User: The target is a DUF4390 domain-containing protein.

Target sequence: MKKIALLFLFFLVNLNIFSQKKENFKPGVSLIEYKIMSDLTSQNSILFIFEGDTHLINFYLDLKENLVKRFKNSKVKVDFNYELFSKKPFKSDLSLIPKQTSSKNNYDLICSISLLNFKSFDEHLIKKRKQNYNLNLKFKEKKTNELINTAIINVNSFYTITTQNKNLSKVIYNLISNSPQSYK

Starting nanobody sequence: EVQLLESGGGEVQPGGSLRLSCAASGFTFSKYRMSWYRQAPGKQREWVSTINNDGFTLYAESVKGRFTISRDNAKNTLYLQMSSLRAEDTAVYYCAARESGGPFRGGKIYWGQGTLVTVKP

The two are predicted to dock like this:
């Protein structure tokens, strides 16, 4: 009786863990922290805010294109703003920053994205090279400014930045579109 | 049925300290994330801090390092320890409760009646 119940429970737990992890893993991308207070799957509209140094603009433009593709057939509407600053900016980087517009969608959720201790993607987005950096995601309720969910995603790969942004955008999409129980 | 009753507000000099309490009833306290909000005269209510049911905490940038949120699940009580108080901290402080892990849209938020904190110059 106890041995059969224990084996059944062990089997059920392993099946559940395997199913949840399959949707959340992509090559070269690890979710190393996710603090969850709210289920985001009910959300209809999100503003992404890219933060950091102006030299990150090409990385963010490529990531934005991938996020647009991920949400293309979703019920979730997405918008993007850029909050970038450098003491000594390159004029070429500044010229790439889209002009800020008011959100065109009625959004309730803000997702701020930043990088920790990262200098730049100082070469080509399409060259293969070793990459190791962390993205910080902060999910905030617009009306209250409450910080409701946070995530840290590690990128560690030899892929091109453009290839890695395809994988990274899928993980970000899954954090919004999948139940928080799938990330325990 | 749900009640959130704040206490501990009052007048204090700049640089002083206060401890707010919020007594909760009518729900399973240990299943809820608990938050403090504040509303200064003529301003919108703003988020101050949240403590989740598993104990991790988050703070607004304006209060980080000066305020400490805590909870006692055995007493169904939420606390806010405020120190290094400034004139800008003058507000009615509200306790709020929201089910942890619940839906972002359409989730119920329970509010207290508020307690006044005045930091006099």
């Amino acid at each position: 009786m106890k041995k059969i119940a224990l084996l059944f429970l062990f089997f059920l737990v392993n099946l559940n863990i395997f199913s949840q992890k399959k949707e959340n893993f992509k090559p070269g991308v690890s979710l190393i922290e996710y603090k969850i207070m709210s289920d985001l799957t009910s959300q209809n509209s999100i503003l992404f805010i890219f933060e950091g140094d102006t030299h990150l603009i090409n990385f963010y433009l490529d990531l934005k294109e991938n996020l647009v593709k991920r949400f293309k057939n979703s019920k979730v509407k997405v918008d993007f703003n850029y909050e970038l600053f450098s003491k000594k900016p390159f004029k070429s980087d500044l010229s790439l920053i889209p002009k800020q517009t008011s959100s065109k969608n009625n959004y309730d959720l803000i997702c701020s994205i930043s990088l920790l201790n990262f200098k730049s993607f100082d070469e080509h987005l399409i060259k293969k090279r070793k990459q190791n950096y962390n993205l910080n995601l902060k999910f905030k309720e617009k009306k209250t400014n409450e910080l409701i969910n946070t995530a840290i995603i590690n990128v560690n790969s030899f892929y091109t930045i453009t290839t890695q942004n395809k994988n990274l955008s899928k993980v970000i999409y899954n954090l919004i579109s999948n139940s928080p129980q799938s990330y325990k | 049925e749900v009640q959130l009753l704040e206490s501990g507000g009052g007048e204090v000099q700049p640089g002083g300290s206060l401890r707010l309490s919020c007594a909760a009833s009518g729900f399973t306290f240990s299943k809820y994330r608990m938050s403090w909000y504040r509303q200064a005269p003529g301003k919108q209510r703003e988020w101050v801090s949240t403590i989740n049911n598993d104990g991790f905490t988050l703070y607004a940038e304006s209060v980080k390092g000066r305020f400490t949120i805590s909870r006692d699940n055995a007493k169904n009580t939420l606390y806010l320890q405020m120190s290094s108080l400034r004139a800008e901290d003058t507000a009615v402080y509200y306790c709020a409760a929201r089910e942890s892990g619940g839906p972002f849209r359409g989730g119920k938020i329970y509010w207290g009646q508020g307690t006044l904190v005045t930091v006099k110059p």

All structures and binding effects here are computed predictions, not measurements.

I'm curious whether the binder edit T50Y leaves the target bound more firmly than the starting design does.

Reply: No, far less firmly, according to the prediction. T50, in CDR2, rests against the target's M37 and hydrogen-bonds to its E146. With tyrosine, no reliable binding pose emerges, perhaps because the large ring cannot reproduce threonine's short polar contact. The starting design remains the template, meaning the best design so far, on which each candidate is built.

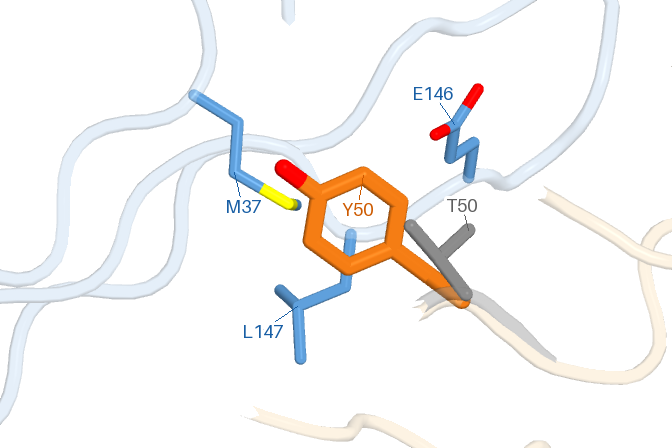
T50Y overlaid on the template's pose, with the old side chain gray, the new one orange, and target residues M37, E146 and L147 blue. Here and below, any dashes link polar atoms that lie close in one sampled model; the text counts only contacts that most of the models share.

User: With S35A, is binding to the target tightened or loosened?

Reply: Greatly loosened, by the look of the prediction. The binder's S35, in CDR1, only grazes the target's E146, yet the alanine candidate cannot be placed with confidence. So slight a contact does not explain so large a loss.

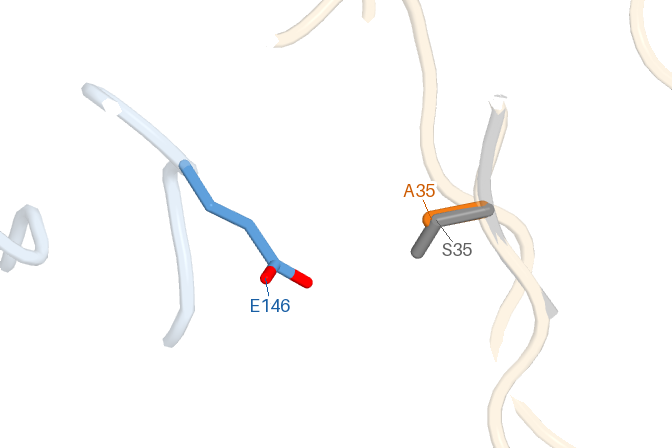
S35A on the template's pose, beside target residue E146.

User: Any binding benefit from G101K?

Reply: None. It's a major predicted liability. G101, in CDR3, forms a backbone-to-backbone hydrogen bond with the target's M37, and the lysine candidate has no dependable pose. Lysine could in principle make the same backbone bond, so the contacts leave the cause open.

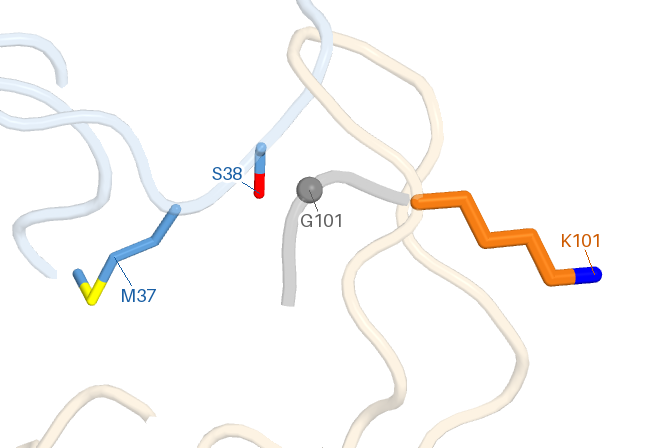
G101K superimposed on the template near target residues M37 and S38.

User: What does R98H do to binding?

Reply: It sharply weakens predicted binding. R98, in CDR3, forms salt bridges with the target's E141 and E146, whereas the histidine candidate finds no convincing placement. Histidine is shorter and mostly uncharged at neutral pH, so it is probably a poor partner for these glutamates.

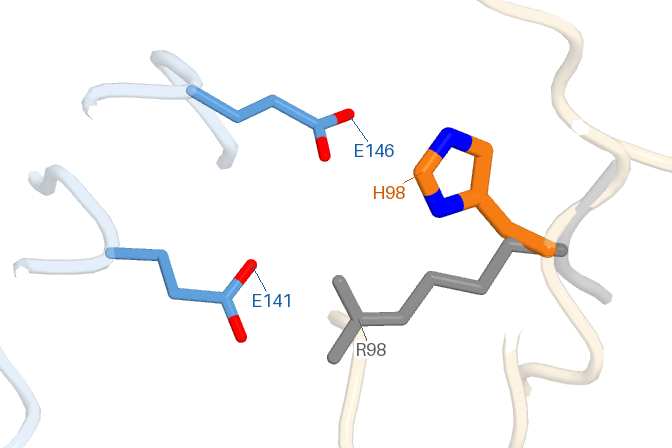
R98H laid onto the template's pose, with target residues E141 and E146.

User: Does S35R make this nanobody a weaker binder of the target?

Reply: Yes, it is expected to be much weaker. Serine's faint touch on the target's E146 gives way to an uncertain pose. A nearby glutamate might seem to invite arginine, but alanine fares badly here too. Serine may instead help shape the nanobody's own binding surface.

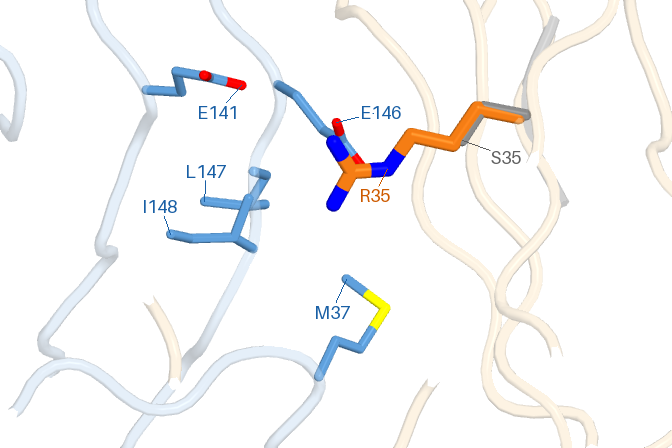
S35R on the template's pose, near target residues M37, E141, E146, L147 and I148.

User: Label the F104I candidate as gain, loss, or neutral with respect to binding.

Reply: A predicted gain. F104, in CDR3, lies against the target's Q43, D108, L109, E141 and I148, while its backbone hydrogen-bonds to D39 and S42. Isoleucine keeps that packing except at D108. The backbone bonds drop out, as does the one from binder R105 to target S42.

Lost contacts do not account for an improvement, though a smaller, branched hydrophobic side chain may fit better beside L109 and I148. F104I is carried into the template.

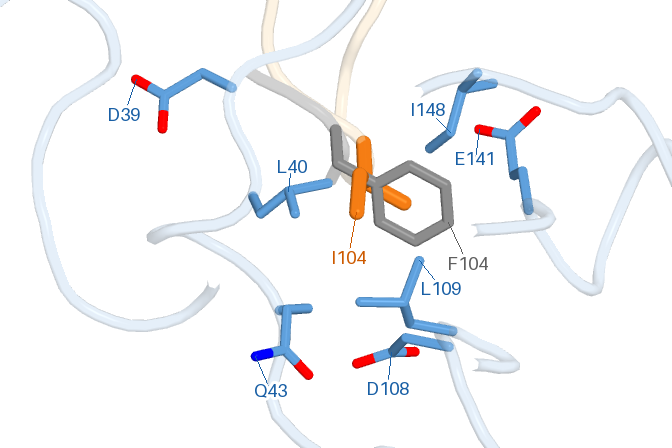
F104I among target residues D39, Q43, D108, L109, E141 and I148.

User: I'd like to know whether L58R leaves the target bound more firmly than the template does.

Reply: Yes, more firmly, as modelled. L58, in CDR2, sits against the target's M37, L147 and T150. Arginine preserves that packing and adds hydrogen bonds to T150 and the backbone of L147 and I148. Its long stem seems to stand in for leucine while its polar tip reaches partners that leucine cannot bond to.

Elsewhere, binder T50 gains packing with target E146 and binder R105 with target S42 and Q43, while binder F56 leaves M37. The template now carries F104I+L58R.

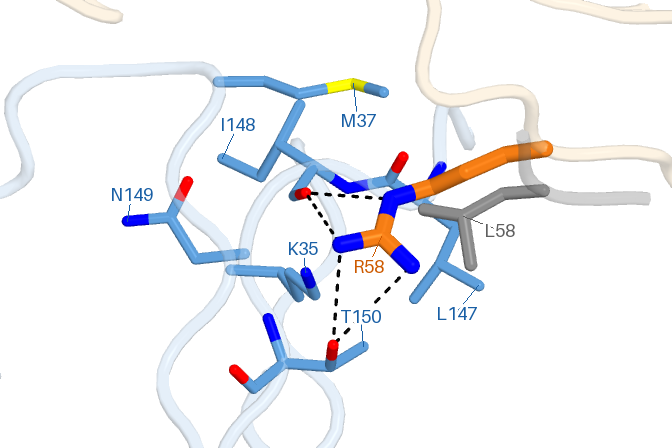
L58R with target residues M37, L147, I148 and T150.

User: With G102F, is binding tightened or loosened?

Reply: Loosened a great deal, going by the prediction. G102, in CDR3, pairs its backbone with that of the target's D39. The phenylalanine backbone bonds to target S38 instead. Binder I104 loses its packing with target L109, and binder R105 with target S42, although binder F56 regains target M37. The loop may need glycine's small size or flexibility here to seat its neighbors.

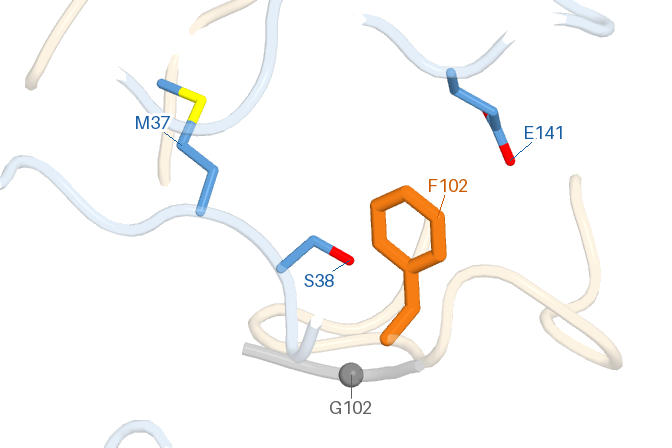
G102F beside target residues M37, S38 and E141.

User: Any binding benefit from I104K?

Reply: None. It's computed to be a severe liability. In the current template, I104 nestles against the target's Q43, D108, L109 and I148, with a backbone hydrogen bond to S42. Lysine merely brushes S42.

The binder's G101 and G102 also lose their backbone bonds to target M37 and D39, respectively, and binder R33 stops packing against M37 as F56 resumes doing so. A charged tip apparently suits this partly hydrophobic patch poorly, despite the acids nearby.

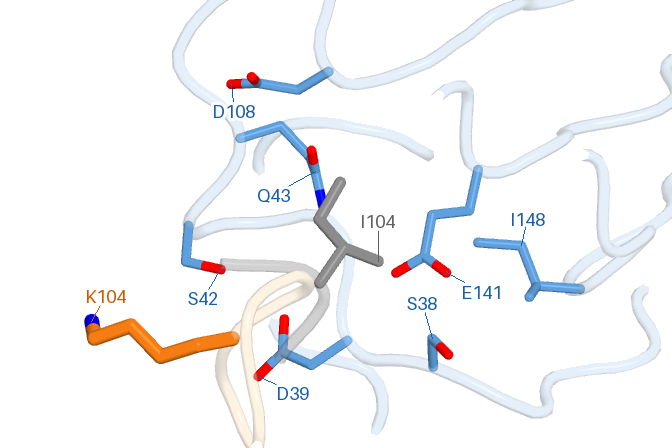
I104K with target residues D39, S42, Q43, D108 and I148.

User: What does G101R do to binding?

Reply: Nothing notable; predicted binding holds about steady. In this template, G101 makes backbone bonds with the target's M37 and D39. Arginine keeps the M37 bond and trades the other for packing against target I36 and a hydrogen bond to the backbone of target K184. These changes may roughly cancel, and the template keeps glycine.

A long, positive side chain can therefore fit here. The G101K loss arises in the starting design, so the background may matter.

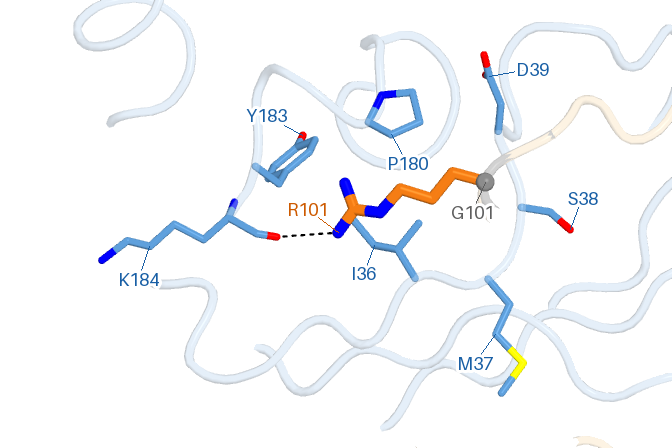
G101R near target residues I36, M37, D39 and K184.

User: Does R33Y make the nanobody a weaker binder?

Reply: Yes, far weaker in the prediction. R33, in CDR1, leans on the target's M37, hydrogen-bonds to its backbone and to S38, and forms a salt bridge with E146. The tyrosine candidate has no well-defined pose. A neutral ring probably cannot replace arginine's combination of charge, reach and hydrogen-bond donors.

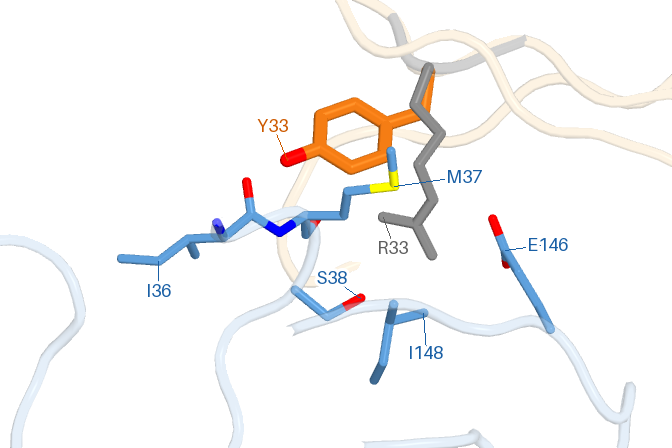
R33Y overlaid on the template, with target residues M37, S38 and E146.

User: Label T50Y, now on the F104I+L58R template, as gain, loss, or neutral.

Reply: A large predicted loss. Here T50 touches the target's M37 and E146 and hydrogen-bonds to E146. Tyrosine can be placed this time, keeping M37 and bonding to the backbone of target L147 and I148. However, it gives up E146, and binder R58 comes away from M37. The new bonds seemingly do not compensate, and both backgrounds favor threonine.

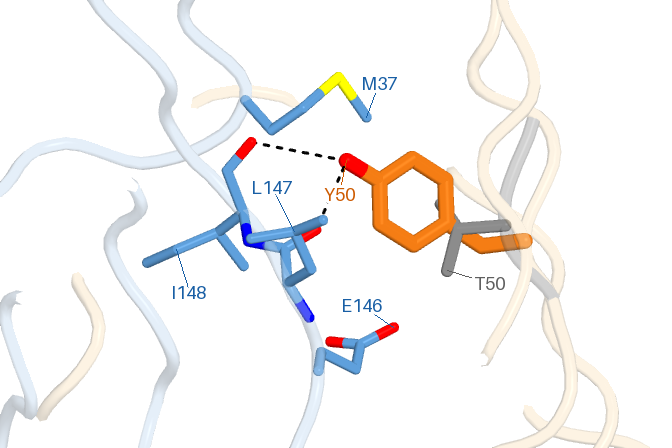
T50Y among target residues M37, E146, L147 and I148.

User: I wonder whether G101L leaves the target bound more firmly than the template does.

Reply: No, about as firmly, by the prediction. Leucine retains glycine's backbone bond to the target's M37, loses the one to D39 and settles against I36. Binder F56 also regains contact with M37. As with arginine, added packing may offset the missing bond, and the template is unchanged.

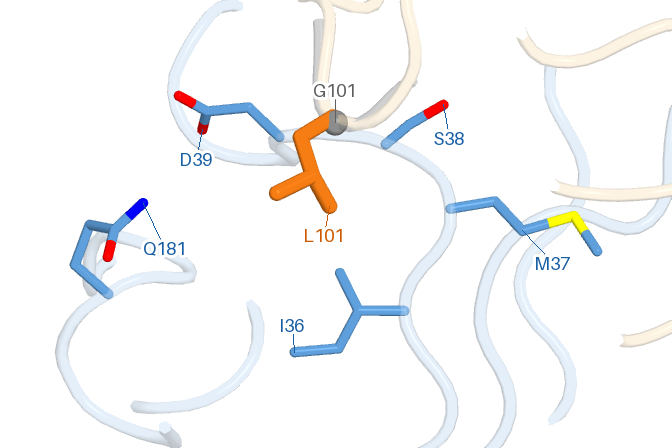
G101L beside target residues I36, M37, S38 and D39.

User: With R58F, is the hold on the target tightened or loosened?

Reply: Much loosened, judging by the model. R58 combines packing against the target's M37, L147 and T150 with hydrogen bonds to L147, I148 and T150. Phenylalanine's side chain cannot form those bonds, and no trustworthy pose appears. Since leucine also lacks them yet supports a pose, the rigid ring may be a poor fit as well.

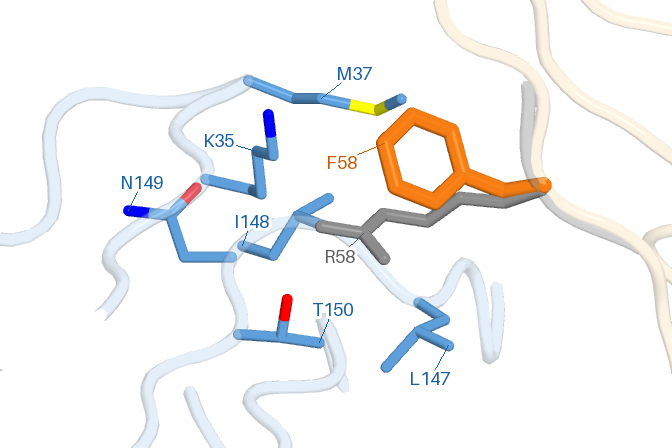
R58F on the template's pose, with target residues M37, L147, I148 and T150.

User: Any binding benefit from R33H?

Reply: None. It's a heavy liability in the prediction. Histidine keeps arginine's packing and hydrogen bond with the target's M37, but loses the S38 bond and the E146 salt bridge.

The binder's R98 also loses its bridge to E146, its T50 no longer packs there, and its R58 loses the bond to target L147. Binder Y37 does gain a hydrogen bond to E146. Together with R33Y, this suggests that holding M37 is not enough and that arginine helps organize the contacts around E146.

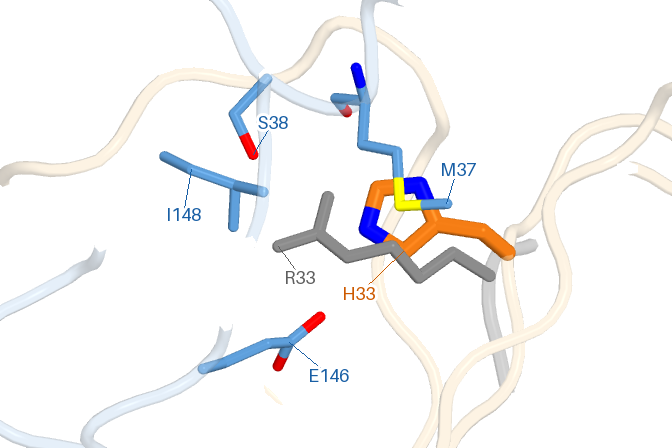
R33H with target residues M37, S38, E146 and I148.

User: What does R105K do to binding?

Reply: Very little; computed binding stays about level. R105, in CDR3, has a backbone hydrogen bond to the target's S42 and a salt bridge with D108, and lies against both, along with Q43 and N44. Lysine keeps everything except the Q43 and N44 contacts, which therefore seem dispensable. The template retains arginine.

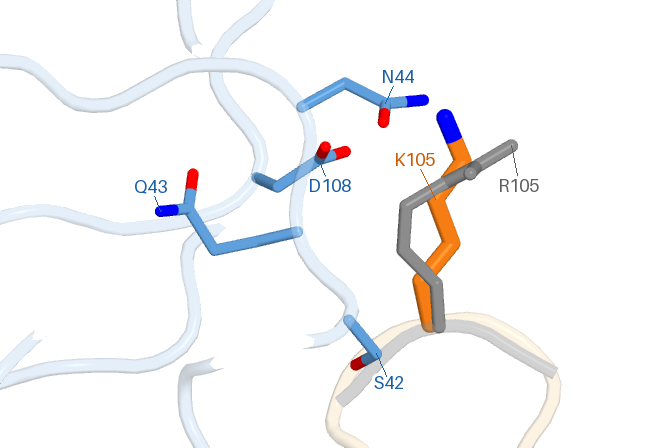
R105K near target residues S42, Q43, N44 and D108.

User: Does R98L make this a weaker binder?

Reply: Yes, it is predicted to be much weaker. Arginine's salt bridges to the target's E141 and E146 give way to a glancing contact with E146. Binder R105 also loses its packing against target Q43, N44 and D108. Leucine probably leaves the glutamates short of a compensating charge, with effects that spread along CDR3.

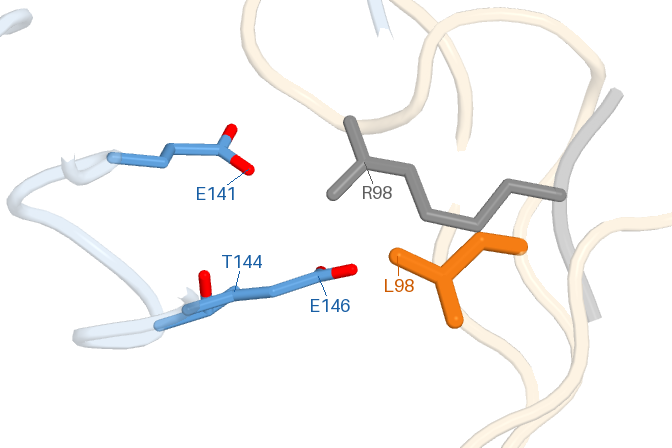
R98L beside target residues E141, T144 and E146.

User: Label the R98Q candidate as gain, loss, or neutral for binding.

Reply: A modelled loss, and a large one. Glutamine can hydrogen-bond but cannot replace the salt bridges to the target's E141 and E146, and the candidate's placement is unresolved. With histidine and leucine also faring badly, the likely requirement is a positive charge with enough reach.

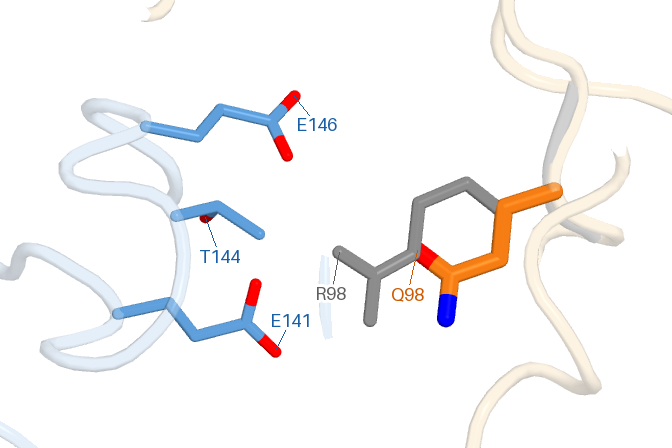
R98Q superimposed on the template, with target residues E141, T144 and E146.

User: Which design is best overall?

Reply: F104I+L58R, which is predicted to bind far better than the starting design and has a confidently modelled interface.

Final sequence: EVQLLESGGGEVQPGGSLRLSCAASGFTFSKYRMSWYRQAPGKQREWVSTINNDGFTRYAESVKGRFTISRDNAKNTLYLQMSSLRAEDTAVYYCAARESGGPIRGGKIYWGQGTLVTVKP

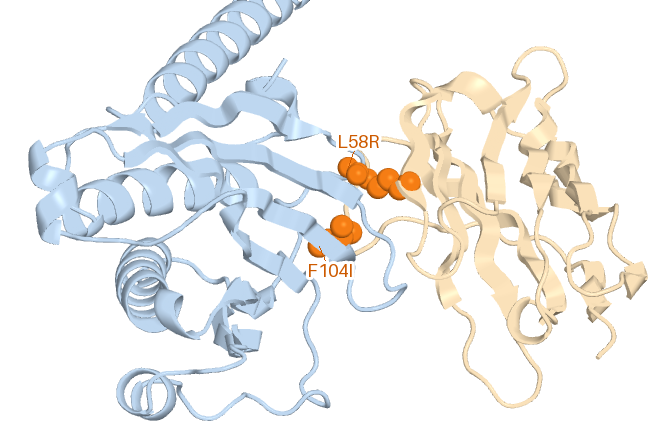
The whole final complex, with the target pale blue, the binder pale orange and the F104I+L58R side chains as orange spheres.

User: What does this target want from a binder?

Reply: The predictions favor arginine at binder positions 33 and 98, both facing the target's E146, with R98 also reaching E141. They favor small, polar T50 beside that acidic patch, and S35 for less evident reasons. At 58 they prefer arginine, which both packs and hydrogen-bonds along the target's L147 to T150 stretch. At 104 they prefer compact, hydrophobic isoleucine against target L109 and I148.

Elsewhere in CDR3, they favor glycine at 102 for backbone pairing with target D39, and accept either arginine or lysine at 105 opposite target D108. Position 101 tolerates arginine or leucine in the final template without benefit, though lysine is costly in the starting design. The binder's Y37, W47, N52 and F56 also contact the target, but their preferences are untested.

For predicted binding, the things to avoid are losing the charge at 33 or 98, replacing S35 with alanine or arginine, putting lysine at 104, and introducing aromatic bulk at 50, 58 or 102.